Student: Which surface of the target does this binder cover?

Tutor: It lies along an exposed strand and the neighboring helices of the decarboxylase NovR from Pandoraea fibrosis. All structures and effects on binding here are computed, not measured.

Student: The target sequence is: MFIHAAVHRVAGHRVVLHTHMPYASAFTLTQAGAIDPLLSQNALRFHERITVDRTFNGLALDFGEGERIARAMGNHDVAFLGNHGIIVAGKSLAYAYDDLYFLERAAQQEVLARATGLPLRPIHDLSLARRTATQIRGEREQSDLFFASLRRMLPERQHRTQ

The starting minibinder, of 83 residues, is: GIRIRPNKKRNAVLIIIEDEDFELSIFIFFENEPYSKIIDYLKDIFEFIFPDDEDVEIYKDEDGNLVVIYEDDGETETVIFKN

Structure prediction before any mutation:
Amino acid sequence: MFIHAAVHRVAGHRVVLHTHMPYASAFTLTQAGAIDPLLSQNALRFHERITVDRTFNGLALDFGEGERIARAMGNHDVAFLGNHGIIVAGKSLAYAYDDLYFLERAAQQEVLARATGLPLRPIHDLSLARRTATQIRGEREQSDLFFASLRRMLPERQHRTQ
Amino acid sequence: GIRIRPNKKRNAVLIIIEDEDFELSIFIFFENEPYSKIIDYLKDIFEFIFPDDEDVEIYKDEDGNLVVIYEDDGETETVIFKN
């Protein structure tokens, strides 16, 4: 409700996804509060676009809490909600779902890496990281326009419904 | 199950998908767009979400309303997005 209105105004997002997907949500239980976007290429797309909201206000996301989170997100695309779950916002369902998918894969990758108990080796060249993150997001924007014109879901529907 | 909650005052739709091991809330917001465009967009979204679900029926009626008929906990539910 209020989350969506505020996010829509700032970032132009029309779709907000909220979920408790296990790997990404696990990081809301840690002091860091989120994944490390500098650990992998899957995570790198989220570099400088993650909000960590450490406020825990119970089990349900209501309108007042939604507005507070939207303010905390600003123009970011992902919010990790402390001890709760994940919000992903996008200008279309395809955008938001794509981010949701890769966020969980990046989180799973980080969980596995940390489970080794070995020191991690994040990307240290921050200018390269920023350029690569920008490239990944730019390619997604072009693909969204392409997919809208092709309706890529239609082949799966035709396959099932004739 | 599935719950579809239109919110006319906020020009938005909430879709909740919950199964045993899966939960997803989808909020869709519309700006000051023509109503026919909103209806067509919603139809595309619902067909994307439920591409192979024989228990979900999606169509436009004679008045241009979007009608969505689906099953929730064994009960048939109807949601109408009025033109």

How do they meet?

Tutor: The binder's third strand pairs with the target's strand, with backbone hydrogen bonds from binder S25, F27 and F29 to target H18, V16 and R14. Binder I45 and F48, on a helix, rest against target L93.

Student: What does F29Y+E33I do?

Tutor: It scores below the start. Binder Y29 keeps the backbone bond and meets target E67, but loop position 33 loses its salt bridge to target R14, and the binder shifts. Either swap could be responsible.

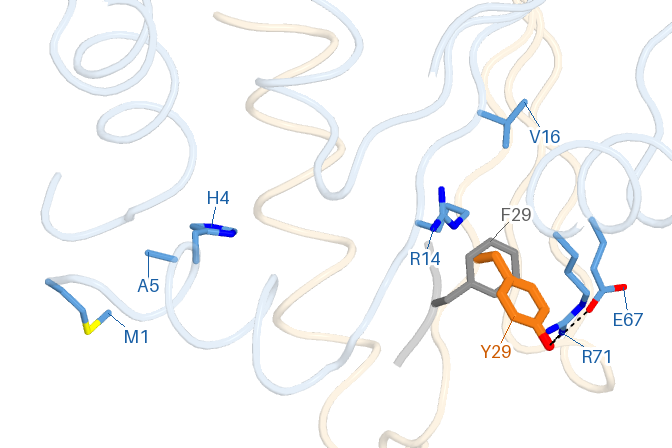
F29Y near target H4, R14 and E67, with the old side chain gray, the new one orange and target residues blue. Dashes in these pictures mark polar contacts in a single prediction; the text follows the consensus of the predictions, so the two can differ.

Student: And E33Q alone?

Tutor: The prediction is essentially unchanged. Neutral glutamine also gives up the salt bridge to target R14, so that pairing seems dispensable.

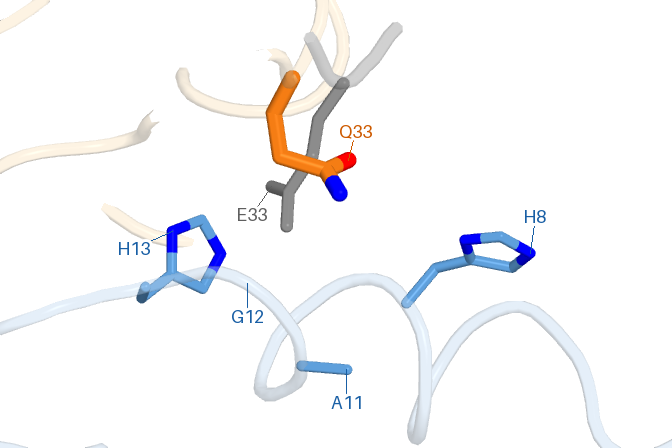
E33Q with target H8, G12 and H13.

Student: How about F27N+F29L?

Tutor: That brings a large predicted loss. Both rings that lay against target H4 are gone. Binder N27 keeps only its backbone bond, while L29 leaves target R14 for H8. Reduced nonpolar contact and disturbed strand pairing may both contribute.

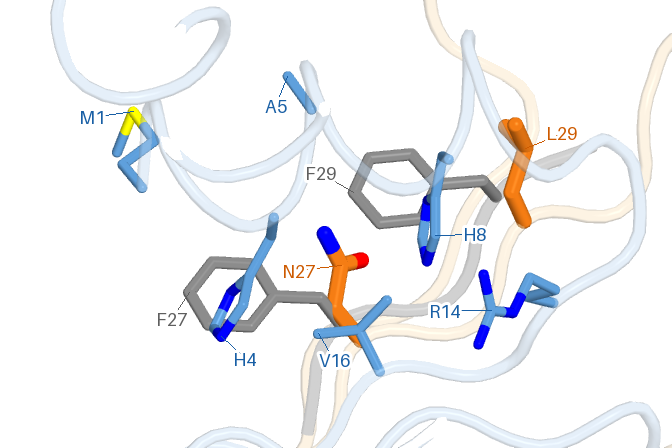
F27N+F29L with target H4, H8, R14 and V16.

Student: What happens with E23P+L24V?

Tutor: It is strongly disfavored by the calculation. Binder V24 settles against target L17, but position 23 loses its hydrogen bonds to target T19 and H20. Proline, rigid and lacking a backbone NH, probably suits this strand poorly.

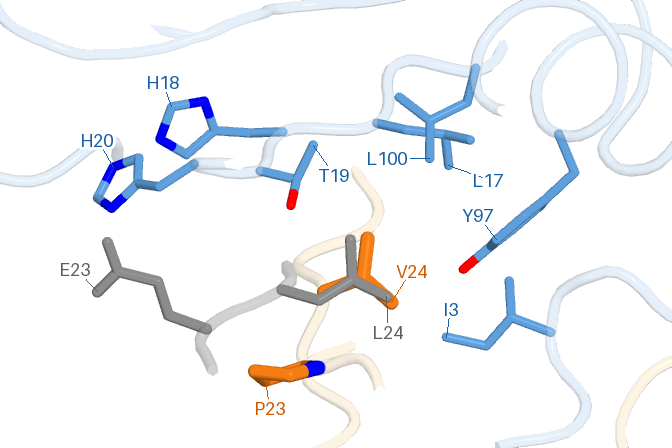
E23P+L24V with target L17, T19 and H20.

Student: And E23N+I26M?

Tutor: It scores about level with the start, which remains the current lead. Binder N23 still hydrogen-bonds to target T19 and H20, and M26 covers target L17 as isoleucine did. Both appear to preserve the original roles.

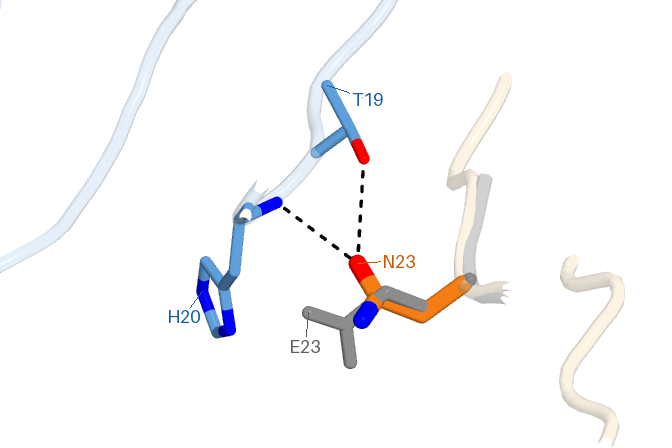
E23N with target T19 and H20.

Student: What about I26L+F27V?

Tutor: This design scores far below the start. The original residues touched target L17, H4 and V16, but the variant cannot be placed reliably, so its contacts offer no explanation.

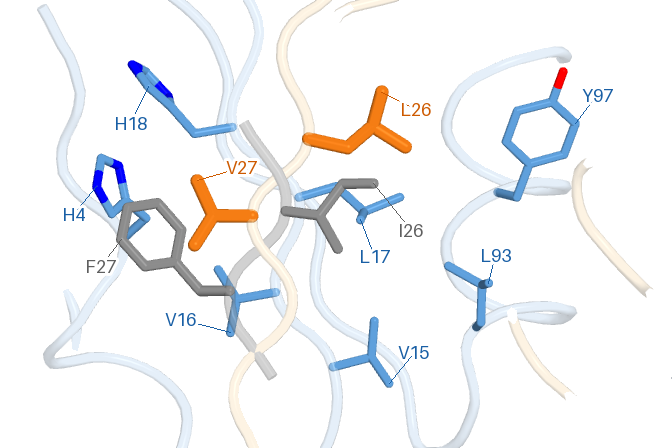
I26L+F27V with target H4, V16 and L17.

Student: How does I26T+F48I fare?

Tutor: It gives a large predicted loss, and its placement is uncertain. A more polar residue beside target L17 and a smaller one beside target L93 might weaken the hydrophobic contact.

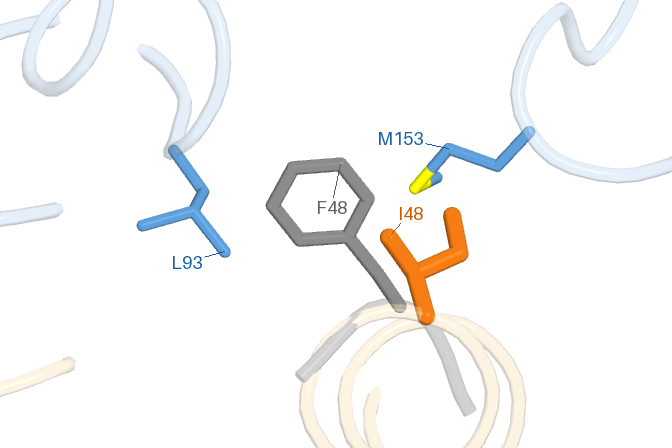
F48I, overlaid on the earlier pose, with target L93 and M153.

Student: And E31F+I49D?

Tutor: The calculation heavily disfavors it and finds no dependable arrangement. Binder E31 and I49 only grazed target H8 and L93, respectively. A charge at hydrophobic position 49 could disturb the binder's own fold, though that is conjecture.

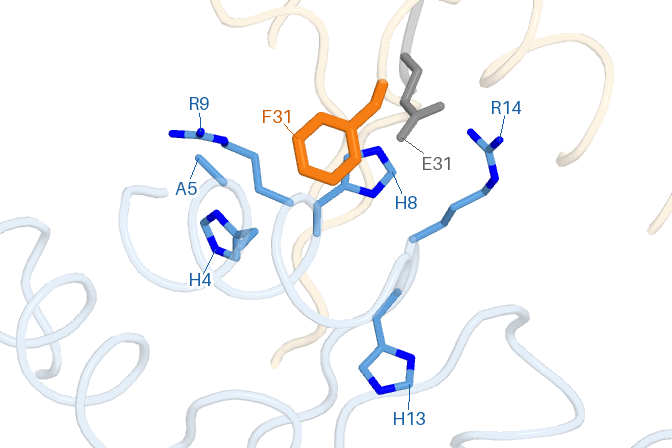
E31F, overlaid on the earlier pose, with target H8, H13 and R14.

Student: What does E47A do?

Tutor: It is a predicted gain and becomes the current lead. This helix position trades contact with target R157 for a backbone hydrogen bond to target R151. Alanine suits helices and may let this one sit more comfortably.

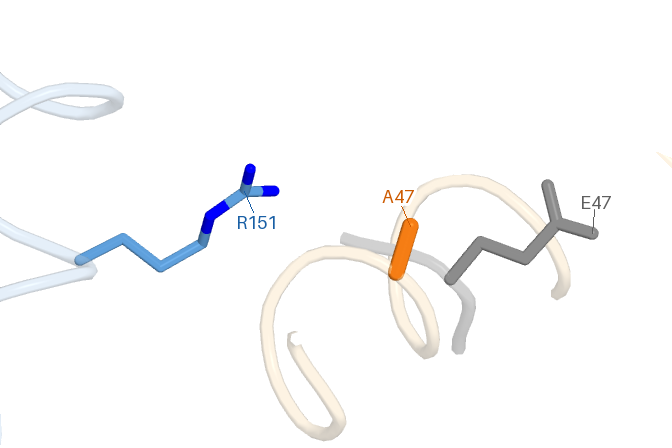
E47A with target R151.

Student: With E47A kept, what about F29R+K37R?

Tutor: It scores below the current lead. Binder R29 loses the backbone bond to target R14, perhaps because two positive side chains are brought close. Loop position 37 has no lasting target contact either way.

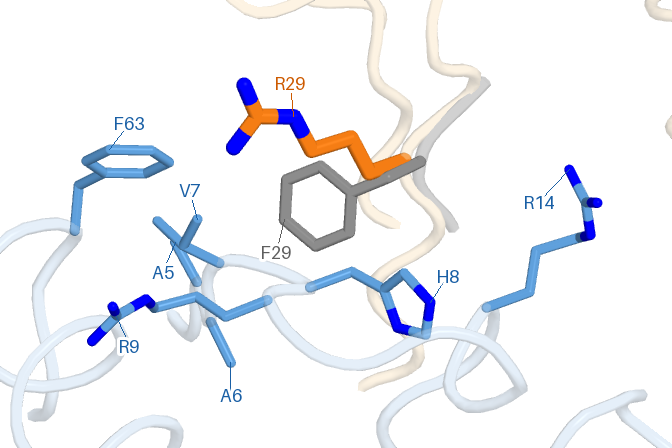
F29R with target H8, R9 and R14.

Student: And I2L+I45F?

Tutor: That is a predicted loss. Binder F45 still meets target L93, position 2 stays off the interface, and the binder moves. The contacts do not reveal which swap costs more.

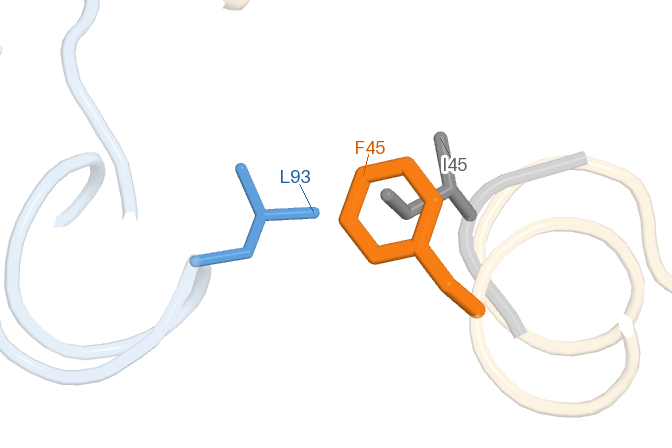
I45F with target L93.

Student: What about I2V by itself?

Tutor: It is disfavored. Neither side chain on this first strand holds the target, yet the binder shifts: its L24 reaches target L100, while its E23 loses a hydrogen bond to target H20. The effect is presumably indirect, through the binder's fold.

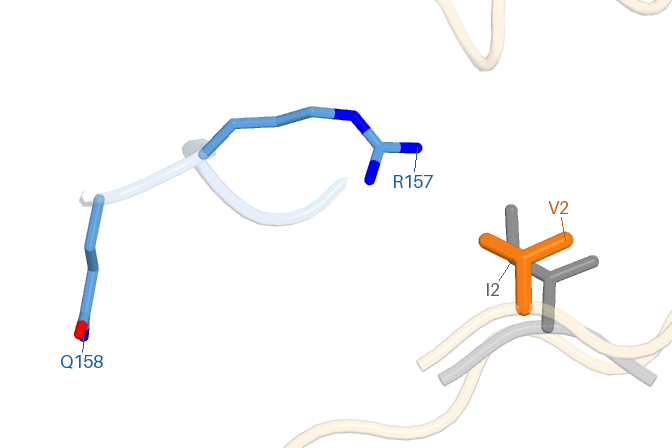
I2V with target R157 and Q158.

Student: How does F29L+T78V compare?

Tutor: It falls below the current lead. Binder L29 retains the backbone bond to target R14, and position 78 makes no stable contact. The binder repositions and its L24 leaves target Y97, which may explain the predicted loss.

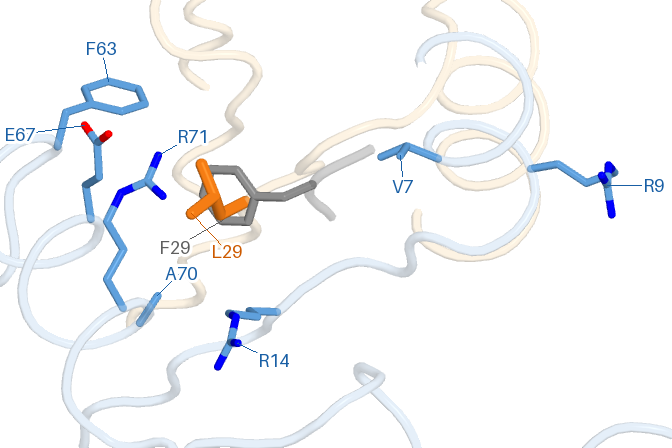
F29L with target R14, F63 and E67.

Student: And F27L+I38D?

Tutor: This design scores above the current lead and replaces it. Binder L27 stays paired with target V16, while its side chain nestles against target L61, F63 and G66, where phenylalanine touched A5. Binder D38, in a loop, gains a hydrogen bond to target H13.

As the pose adjusts, binder N7 and A12 also meet target F63, and binder R10 forms a salt bridge with target E67. Leucine plausibly fits this largely nonpolar patch, but neither swap can be credited alone.

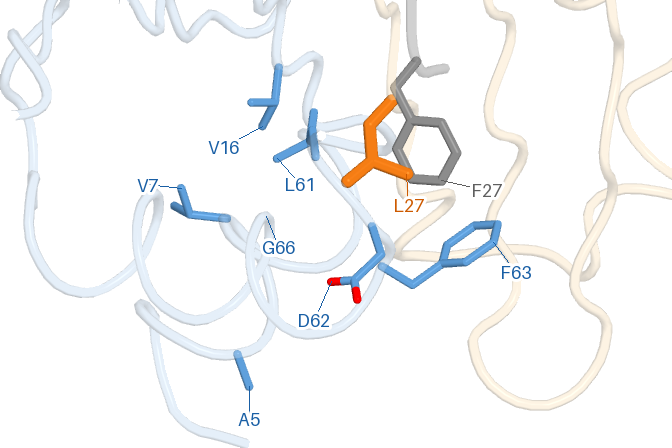
F27L with target V16, L61, F63 and G66.

Student: Building on that, what does I28D do?

Tutor: It brings a predicted loss. Binder D28 still touches target V15 and adds a salt bridge to target R14. However, the binder shifts, its N7 and R10 leave target F63, and the bridge to target E67 breaks. The new contacts, including some at target H4 and A5, apparently fail to compensate.

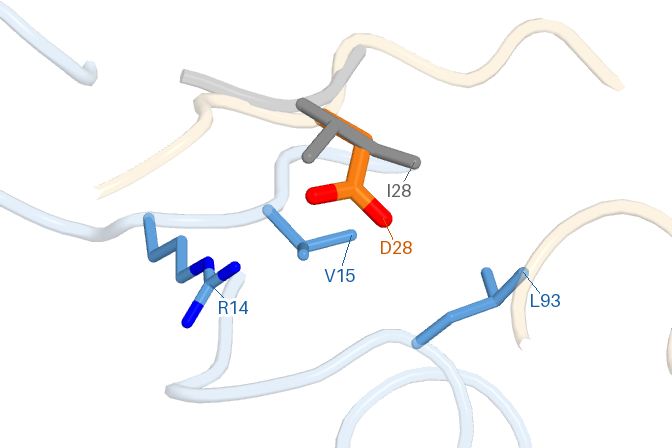
I28D with target R14, V15 and L93.

Student: What about S25E+E33R?

Tutor: The calculation favors it, so both swaps join the current lead. Binder E25 keeps its backbone bond to target H18 and its contact with target L61. The longer side chain also lies along H18 and hydrogen-bonds to the backbone of L61. Position 33 has no persistent contact before or after, making S25E the likelier contributor, though it is not isolated.

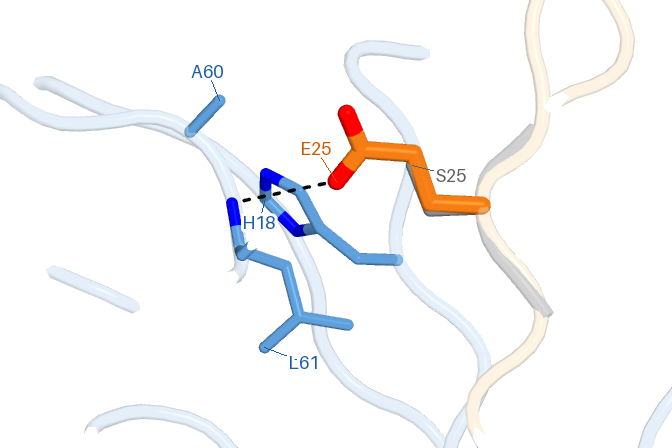
S25E with target H18, A60 and L61.

Student: And N7R+A12K?

Tutor: It scores far below the current lead. Both positions lose target F63, and binder R10 lets go of target F63 and E67. Long, positive side chains probably cannot fit around that ring as the compact ones do.

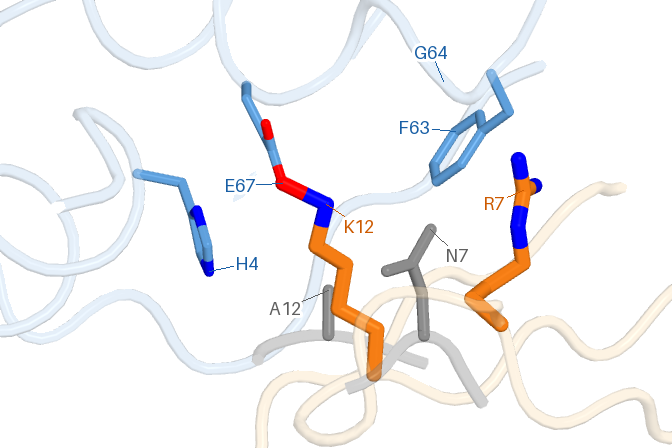
N7R+A12K with target F63, G64 and E67.

Student: Which design comes out best overall?

Tutor: The one carrying S25E+F27L+E33R+I38D+E47A, which scores far above the start and has a confidently predicted interface.

Its sequence is: GIRIRPNKKRNAVLIIIEDEDFELEILIFFENRPYSKDIDYLKDIFAFIFPDDEDVEIYKDEDGNLVVIYEDDGETETVIFKN

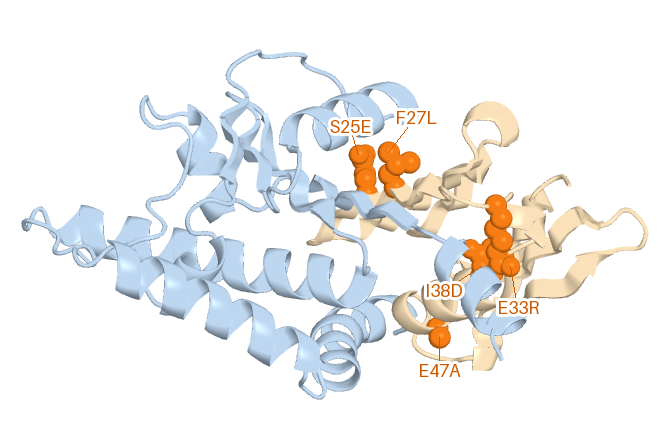
The whole final complex, with the target pale blue, the binder pale orange and side chains that differ from the start as orange spheres.

Student: So what does this target want from a binder?

Tutor: The predictions favor a paired strand, with binder positions 23, 25, 27, 29 and 31 making backbone bonds along target T19 to G12. They favor a hydrogen-bonding glutamate or asparagine at 23, glutamate at 25, leucine at 27 and phenylalanine at 29, although these preferences come from combined swaps.

Beside the strand, the best design surrounds target F63 with compact binder N7 and A12 and nonpolar L14 and L27, while binder R10 pairs with target E67. Hydrophobic binder L24, I26, I45 and F48 cover target L17, L93 and Y97, binder D38 bonds to target H13, and alanine is favored over glutamate at 47.

The predictions argue against proline in the pairing strand, long charged residues at binder 7 and 12, and a new salt bridge that costs the contacts around target F63. Even a conservative swap away from the interface can bring a predicted loss.